The target was an RNA polymerase sigma-70 factor, from the family that directs bacterial RNA polymerase to promoters.

Target sequence: MDQKKYRDEHLLVEQLKEGCQEAYGYLFGIYHRELCNYMTVVSGSTRVAEDIAQQTFIRLWDNRERLVVQENKLKHYIFKIAYHLFIDSKRKKKKEFELLESLKQEAYLEVADADASLFEERLKRVETEIENLPEQCKRVFIMSKKEGLKYQEISERLHISIKTVEVHIGKALKRLRAQLTIFF

Starting binder sequence: SRALILLKIQVIVVFRNLVFRRGVREIREDEDLSEEEKEEEIERLREITKDKIIDIMLRYEAAEEAQ

Folding the sequences together gives this model.
């Protein structure tokens, strides 16, 4: 009941800056699980993710009086703390990966700000197109891409030439590429 | 875990788009290519990027179904 007021991010931030533990608990309740999920993807480990998520909320509380957060950017701010804590826990010295690492960081932060329901809708369009593939084409495509069979193995199991396997894969990819235009 | 799988896919899709955008910039700056050649290379890069996204979507979907 009282926590409906915290839907106003401005009020939530102001109460947090004043040391309101209820505001802090509300913030933890709405973001803790999602932050753990993100950091599991980032780190590859649920144990590391849970530790970083905990450190993130501790840092947020400890620095609450100095919060400078633009409107509707509180989630981004929290996730940025977490990502920086992860990077600080790792030592990256190789210049040959600097570009790729910076692009990964940008991708993680962009996803933290993104509308997940819009992405899920777009993903479902691709999944639907896979189901709409002609039957033989779909079978070859699934054996290759989901079951991990090599073209030779598919050729032997289905009693078709390797060239025919390649044609089916090419047809499937052509149709699926058309559905991916909405991501660009 | 459905939520984790969606998150992994979303991160990879955004990452691949960023890599693609960088590759497009490099192609557009290539003084050895005509404008027609640049557009052809950009389209080829786009198709390669789409194929990588398809592969990742399918691999994570298969992992979800195995759980």
């Amino acid at each position: 009941m009282d926590q409906k007021k915290y839907r106003d991010e401005h009020l939530l931030v102001e109460q947090l800056k004043e040391g309101c533990q209820e505001a802090y608990g509300y913030l933890f309740g709405i973001y803790h699980r999602e932050l753990c999920n993100y950091m599991t993807v980032v780190s590859g480990s649920t144990r590391v993710a849970e530790d970083i998520a905990q450190q993130t909320f501790i840092r947020l509380w400890d620095n609450r009086e100095r919060l400078v957060v633009q409107e509707n950017k509180l989630k981004h701010y929290i996730f940025k703390i977490a990502y920086h804590l992860f990077i600080d826990s790792k030592r990256k010295k190789k210049k040959e990966f600097e570009l790729l690492e910076s692009l990964k960081q940008e991708a993680y932060l962009e996803v933290a700000d993104a509308d997940a329901s819009l992405f899920e809708e777009r993903l479902k369009r691709v999944e639907t197109e896979i189901e709409n593939l002609p039957e033989q084409c779909k079978r070859v495509f699934i054996m290759s891409k989901k079951e991990g069979l090599k073209y030779q193995e598919i050729s032997e199991r289905l009693h078709i030439s390797i060239k025919t396997v390649e044609v089916h894969i090419g047809k499937a990819l052509k149709r699926l590429r058309a559905q991916l235009t909405i991501f660009f | 875990s459905r939520a984790l799988i969606l998150l992994k896919i979303q991160v990879i899709v955004v990452f691949r788009n960023l890599v693609f955008r960088r590759g497009v910039r490099e192609i557009r700056e290539d003084e050895d290519l005509s404008e027609e050649e640049k557009e052809e290379e950009i389209e080829r890069l786009r198709e390669i990027t789409k194929d990588k996204i398809i592969d990742i979507m399918l691999r994570y979907e298969a992992a979800e179904e195995a759980q």

The site was a largely helical surface between target Leu99 and Phe184, faced by two helices of the 67-residue binder. Below, residues numbered up to 67 are the binder's and higher ones the target's. All structures and outcomes were computed, not measured. Each variant was compared with the parent sequence, the best design so far, and its swaps were kept only if it improved on it.

## Variant 1

Gln10, against target Val111 and Phe119, and Arg22, against Leu99, both became His. The pair was predicted to favor complex formation and entered the parent sequence. Both histidines kept the same partners, so the contacts did not explain the gain.

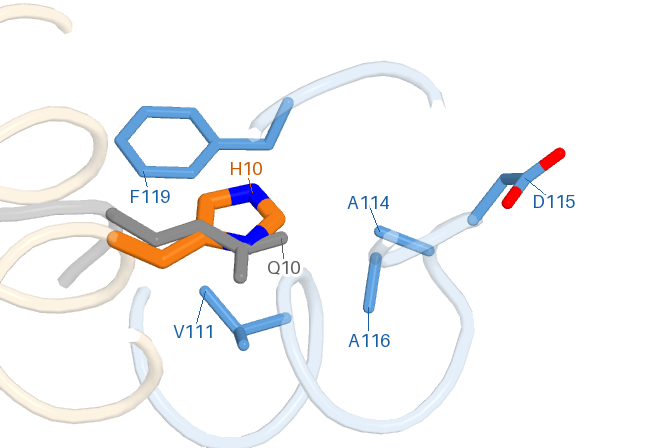
Gln10 to His near target Val111 and Phe119, with the old side chain gray, the new orange and target residues blue. In every panel, a dashed line is a polar contact in that particular model; the text follows the consensus of the predictions, so the two can differ.

## Variant 2

The swaps were Leu6 to Met, Phe15 to Ala, Arg46 to Val and Asp51 to Ser. Leu6 had touched target Phe119 and Glu120; Phe15, Leu100, Leu103 and Lys104; and Arg46, Phe184. Asp51 had formed a salt bridge with Arg177. The predicted effect on binding was a large reduction. Met6 added Leu123, but the smaller side chains gave up the bridge and most of their packing, which probably mattered more.

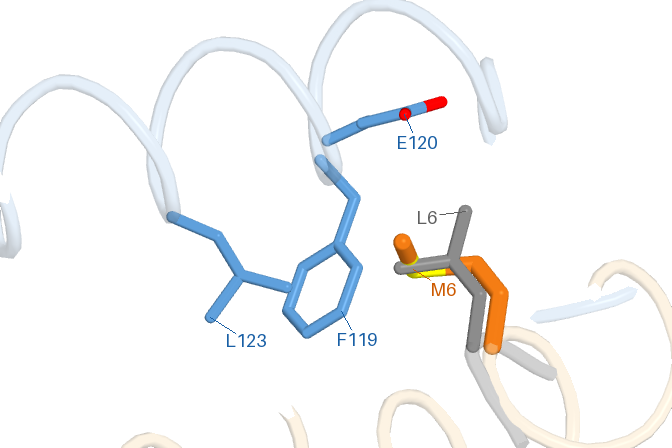
Leu6 to Met near target Phe119, Glu120 and Leu123.

## Variant 3

Ile9, on target Phe119, became Asn, and Phe15, on Leu100, Leu103 and Lys104, became His. This binder was expected to bind less strongly. Asn9 kept its partner, while His15 traded packing against Leu100 for a hydrogen bond to its backbone. Elsewhere, Arg2 lost a salt bridge to Glu120 and Glu47 gained one to Arg177, leaving the cause unclear.

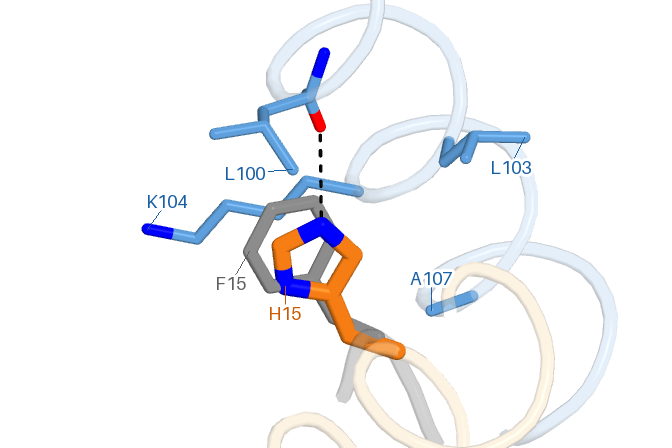
Phe15 to His near target Leu100, Leu103 and Lys104.

## Variant 4

Phe15, in the same patch, became Glu, and Ile54, against target Leu176, Arg177 and Leu180, became Trp. Modelled binding was severely impaired. Glu15 retained only Lys104, its charge presumably unsuited to the leucines. Trp54 reached Val126 and Phe141, but its bulk may have displaced the second helix, which lost its packing and salt bridge with Arg177.

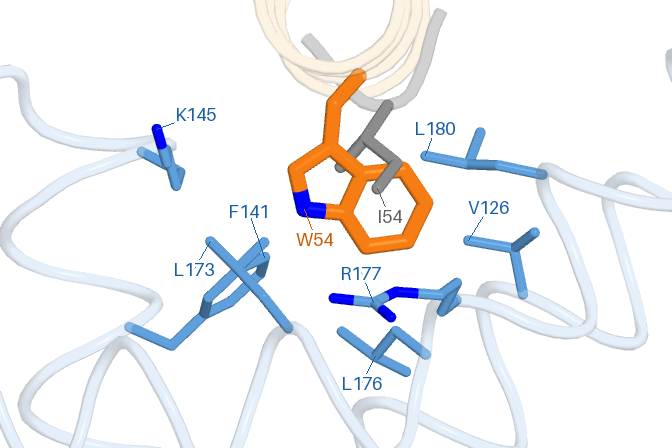
Ile54 to Trp near target Val126, Phe141 and Arg177.

## Variant 5

His10 to Asn, at target Val111 and Phe119, accompanied Glu47 to Asn, Asp51 to Lys and Asp55 to Arg. Glu47 and Asp51 had engaged Arg177, and Asp55 had grazed Lys145. With these swaps, association was predicted to weaken sharply. Asn10 kept its partners, but the others made little or no contact, plausibly because positive charges now faced a basic patch.

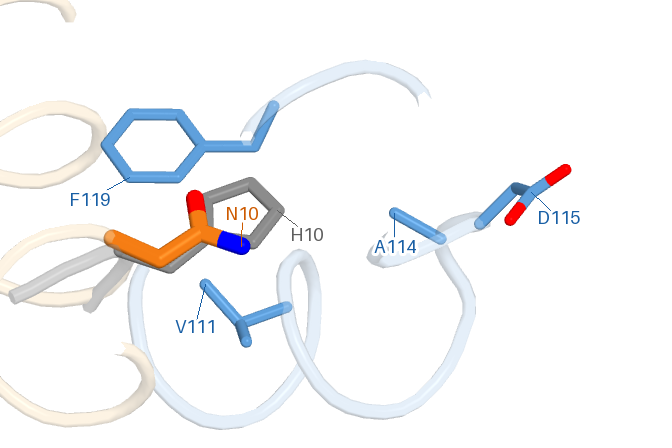
His10 to Asn near target Val111 and Phe119.

## Variant 6

Leu7, which brushed target Val111, became Tyr, and Ile54, on Leu176, Arg177 and Leu180, became Val. The computed stability of the complex was essentially unchanged. Tyr7 settled against Tyr108 and Val111 while Val54 kept only Leu176, so gain and loss may have cancelled.

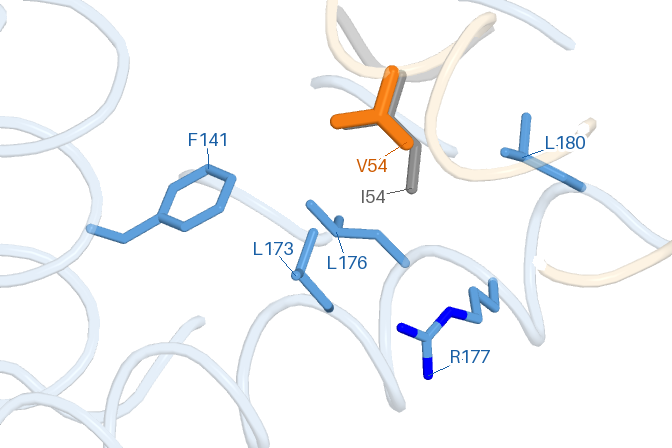
Ile54 to Val near target Leu176 and Leu180.

## Variant 7

Val19, just reaching target Leu100 and Leu103, became Leu, and Leu58, on Ile130, Phe141 and Lys145, became Ile. Predicted complex formation was largely unaffected. Leu19 met both leucines more fully and Ile58 exchanged Ile130 for Lys146, suggesting that these positions tolerated similar nonpolar shapes.

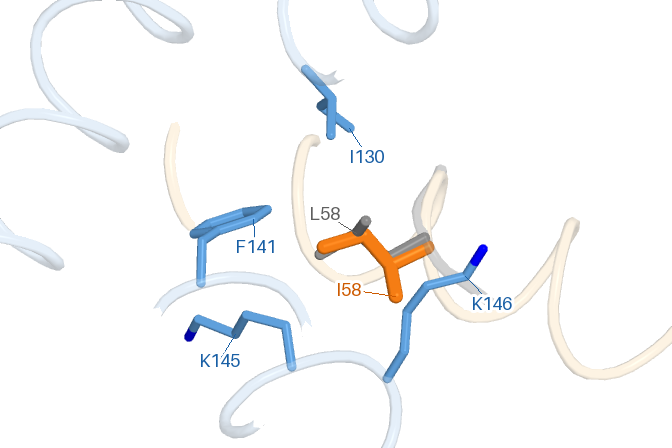
Leu58 to Ile near target Ile130, Phe141 and Lys146.

## Variant 8

Asp51, bridged to target Arg177, became Pro, and Asp55, close to Lys145, became Ala. The effect on computed binding was a steep reduction, and the binder could not be placed reliably. Proline probably disturbed the second helix, in addition to the loss of acidic charge.

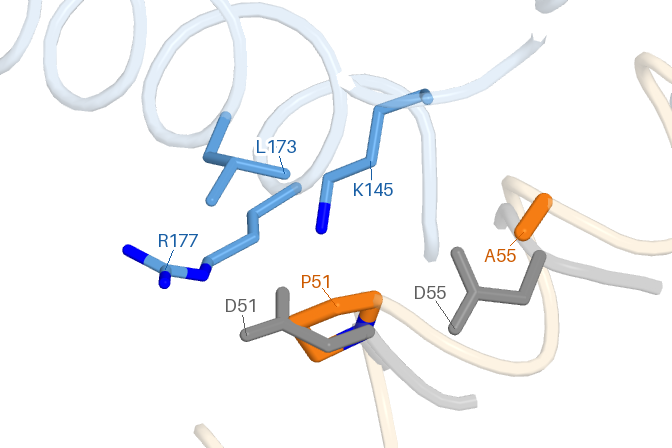
Asp51 to Pro and Asp55 to Ala, laid onto the parent's pose near target Lys145 and Arg177.

## Variant 9

The swaps were Val13 to Tyr, at target Phe119; Val14 to Met, at Ala107, Glu110 and Val111; Asn17 to Glu, at Phe184; and Ile54 to Met, at Leu176, Arg177 and Leu180. The binder was expected to bind far less strongly. Tyr13 added a hydrogen bond to Arg122, and Met14 and Glu17 kept their partners. Met54 gained Leu173 but left Arg177 and Leu180, a possible contributor that could not be isolated.

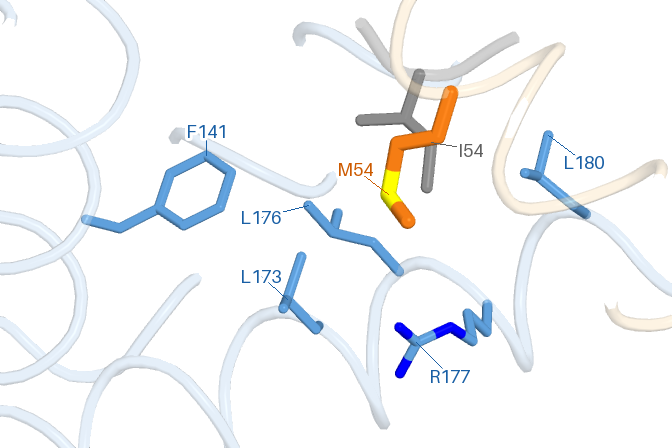
Ile54 to Met near target Leu173, Leu176 and Leu180.

## Variant 10

Leu7 to Val and Val19 to Ile altered faint contacts with target Val111 and the Leu100 patch, respectively. With them came Arg46 to Leu, at Phe184, and Ile54 to Trp, at Leu176, Arg177 and Leu180. Predicted binding was impaired. Trp54 extended to Val126, Ile130 and Phe141, and Glu47 and Lys50 again lost their packing with Arg177, suggesting that the large ring shifted its neighbors.

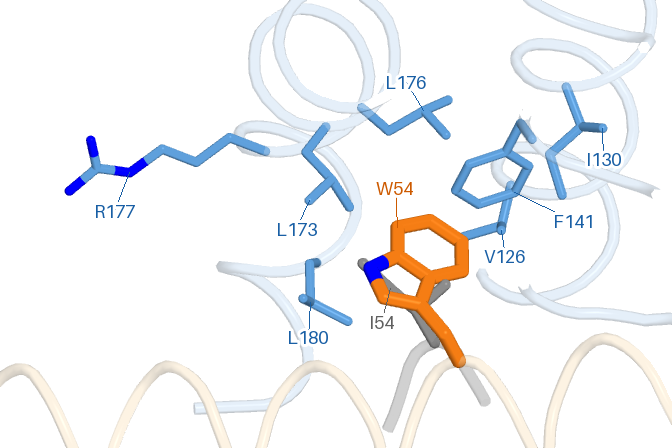
Ile54 to Trp near target Val126, Ile130 and Phe141.

## Variant 11

Leu6, on target Phe119 and Glu120, became Arg, and His10, on Val111 and Phe119, became Phe. Association was predicted to weaken. Phe10 added Ala114, and Arg6 formed salt bridges with Glu120 and Glu127. These perhaps failed to repay Arg6's departure from Phe119 and the loss of Arg2's bridge to Glu120.

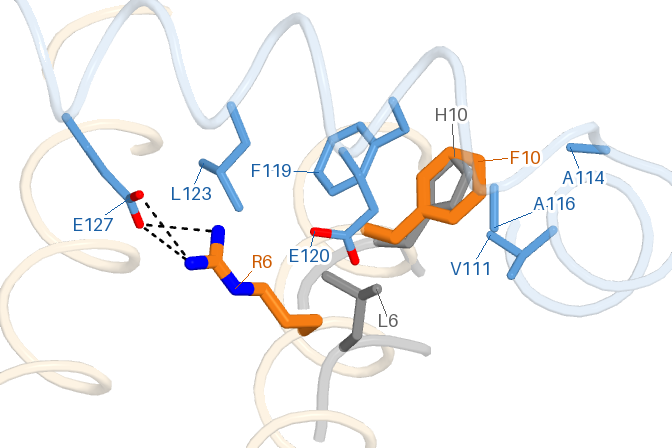
His10 to Phe and Leu6 to Arg near target Phe119, Glu120 and Glu127.

## Variant 12

His10, on target Val111 and Phe119, reverted to Gln, and Asp51, paired with Arg177, became Asn. The swaps destabilized the modelled complex. Gln10 kept the same partners, while Asn51 replaced the salt bridge with a hydrogen bond. Since Asn resembles Asp in shape, charge seemed important, although the reversion may also have contributed.

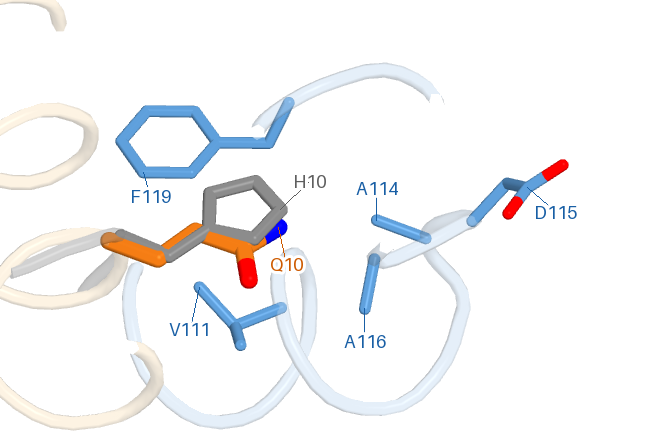
His10 to Gln near target Val111 and Phe119.

## Variant 13

Phe15 to Leu, Val19 to Ala and His22 to Arg changed residues facing the target helix from Leu99 to Lys104. Met57, on Leu123, Val126 and Leu180, became Leu. The predictions indicated that this disfavored complex formation. Leu15 lost Leu100 and Leu57 lost Leu180, so reach probably mattered as well as hydrophobicity.

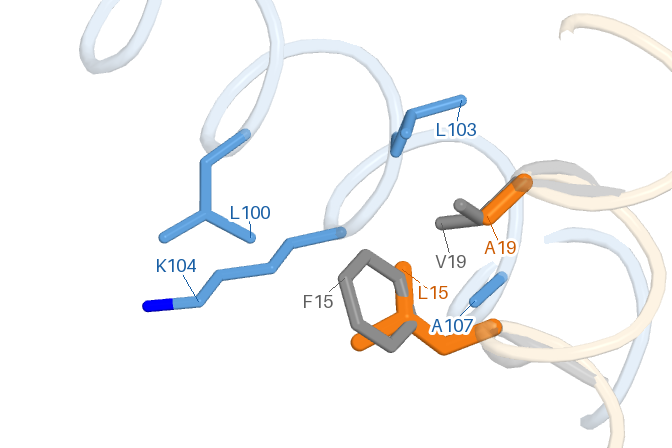
Phe15 to Leu and Val19 to Ala near target Leu100 and Leu103.

## Variant 14

The swaps were Val11 to Thr, at target Tyr108 and Val111; Leu18 to Trp, at Glu106 and Ala107; Arg21 to Val, on the fringe of Phe183; and Arg46 to Tyr, at Phe184. The effect was a large fall in predicted binding. No dependable arrangement emerged, so crowding by Trp18 or added polarity at Thr11 remained conjecture.

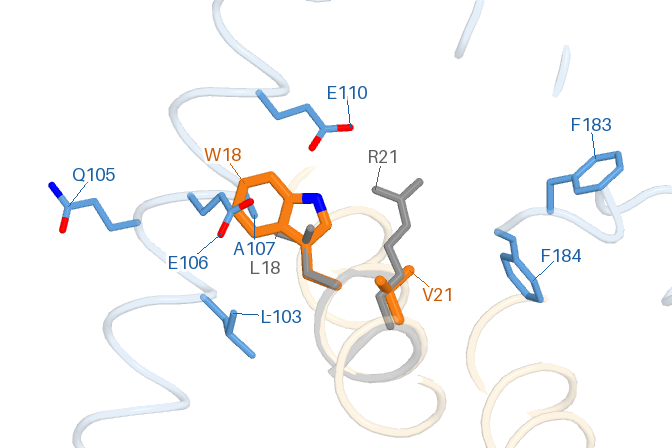
Leu18 to Trp and Arg21 to Val, laid onto the parent's pose near target Glu106, Ala107 and Phe183.

## Variant 15

Ile9 to Asn, at target Phe119, joined Asn17 to Val, at Phe184; Lys50 to Met, at Arg177, Leu180 and Phe184; and Glu61 to Phe, where the old residue had skimmed Lys146. The binder was expected to bind more strongly and became the parent sequence. Asn9 and Val17 kept their partners, Met50 added Thr181, and Phe61 lay across Leu123, Val126, Glu127 and Ile130. Extra nonpolar burial and removal of a positive charge beside Arg177 were plausible causes, though no swap was tested alone.

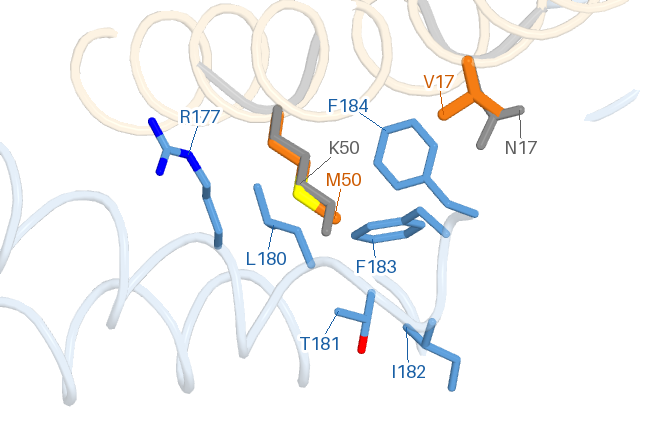
Lys50 to Met and Asn17 to Val near target Arg177, Thr181 and Phe184.

## Variant 16

Phe15, on target Leu100, Leu103 and Lys104, became His, and Arg46, on Phe184, became Lys. Modelled binding was about the same. Lys46 retained Phe184, and His15 still lay against Leu103 and Lys104, its hydrogen bond to the Leu100 backbone perhaps offsetting lost packing.

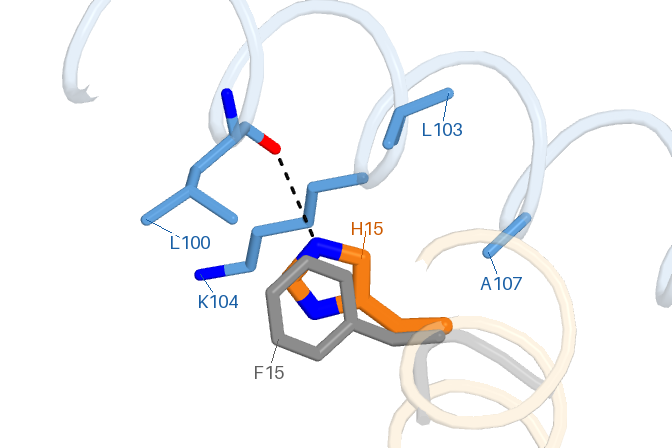
Phe15 to His near target Leu100, Leu103 and Lys104.

## Variant 17

Phe15 to His, at the same patch, was combined with Ala62 to Asp, at a position lacking consistent target contact. Association was predicted to persist much as before. His15 repeated its hydrogen bond and Asp62 formed a salt bridge with Lys146, possibly too peripheral to add much.

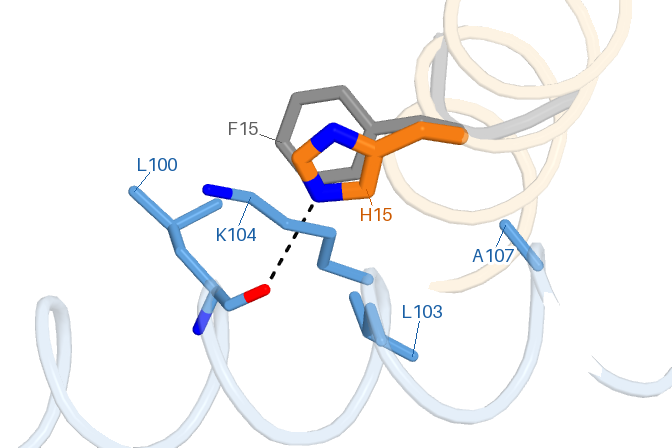
Phe15 to His near target Leu100, Lys104 and Ala107.

## Variant 18

Lys8, which had no regular target partner, became Gln, and Val14, on Ala107, Glu110 and Val111, became Thr. The swaps left the computed complex about as stable. Gln8 remained unengaged, and Thr14 kept the same partners, probably because it shares valine's branched shape.

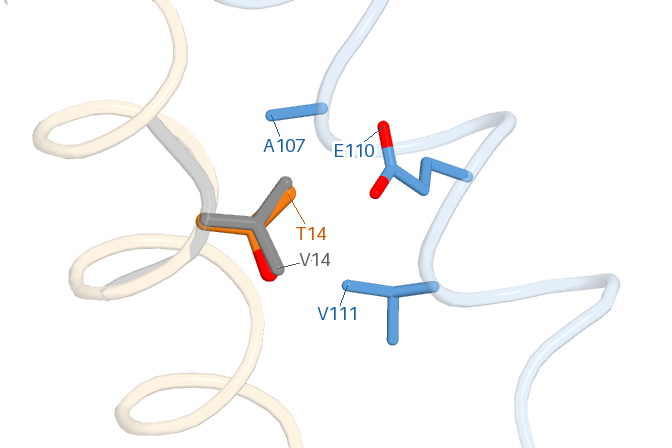
Val14 to Thr near target Ala107, Glu110 and Val111.

## The final design

Variant 15 was the best overall and was predicted to bind far better than the start. It carried Gln10 to His and Arg22 to His from variant 1, plus Ile9 to Asn, Asn17 to Val, Lys50 to Met and Glu61 to Phe.

Final binder sequence: SRALILLKNHVIVVFRVLVFRHGVREIREDEDLSEEEKEEEIERLREITMDKIIDIMLRYFAAEEAQ

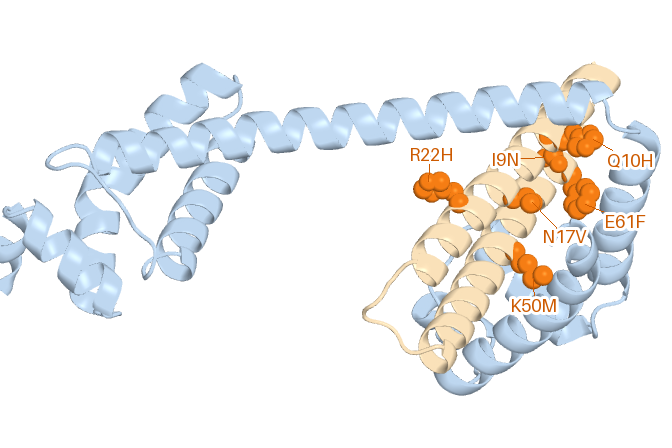
The final complex, with the target pale blue, the binder pale orange and side chains that differ from the start as orange spheres.

The predictions favored a broad nonpolar face with well-placed acids. On the binder's first helix, Leu6, His10 and Val13 surrounded target Phe119, while Val11, Val14 and Leu18 followed the helix around Ala107 and Val111. Position 15 appeared to prefer a ring, with His tolerated in the later parent sequence. On the second helix, Met50, Ile54, Met57, Leu58 and Phe61 covered the hydrophobic surface formed by target Leu123, Val126, Phe141, Leu180 and Phe184. Binder Asp51 paired with target Arg177, and every variant replacing it fared worse, though always alongside other swaps.

The predictions thus favored an acid at binder position 51, a modest branched side chain at 54, long nonpolar ones at 50 and 57, and an aromatic one at 61. They argued against small or acidic residues at 15, Trp at 54, proline within the second helix, and positive charges facing target Arg177 and Lys145.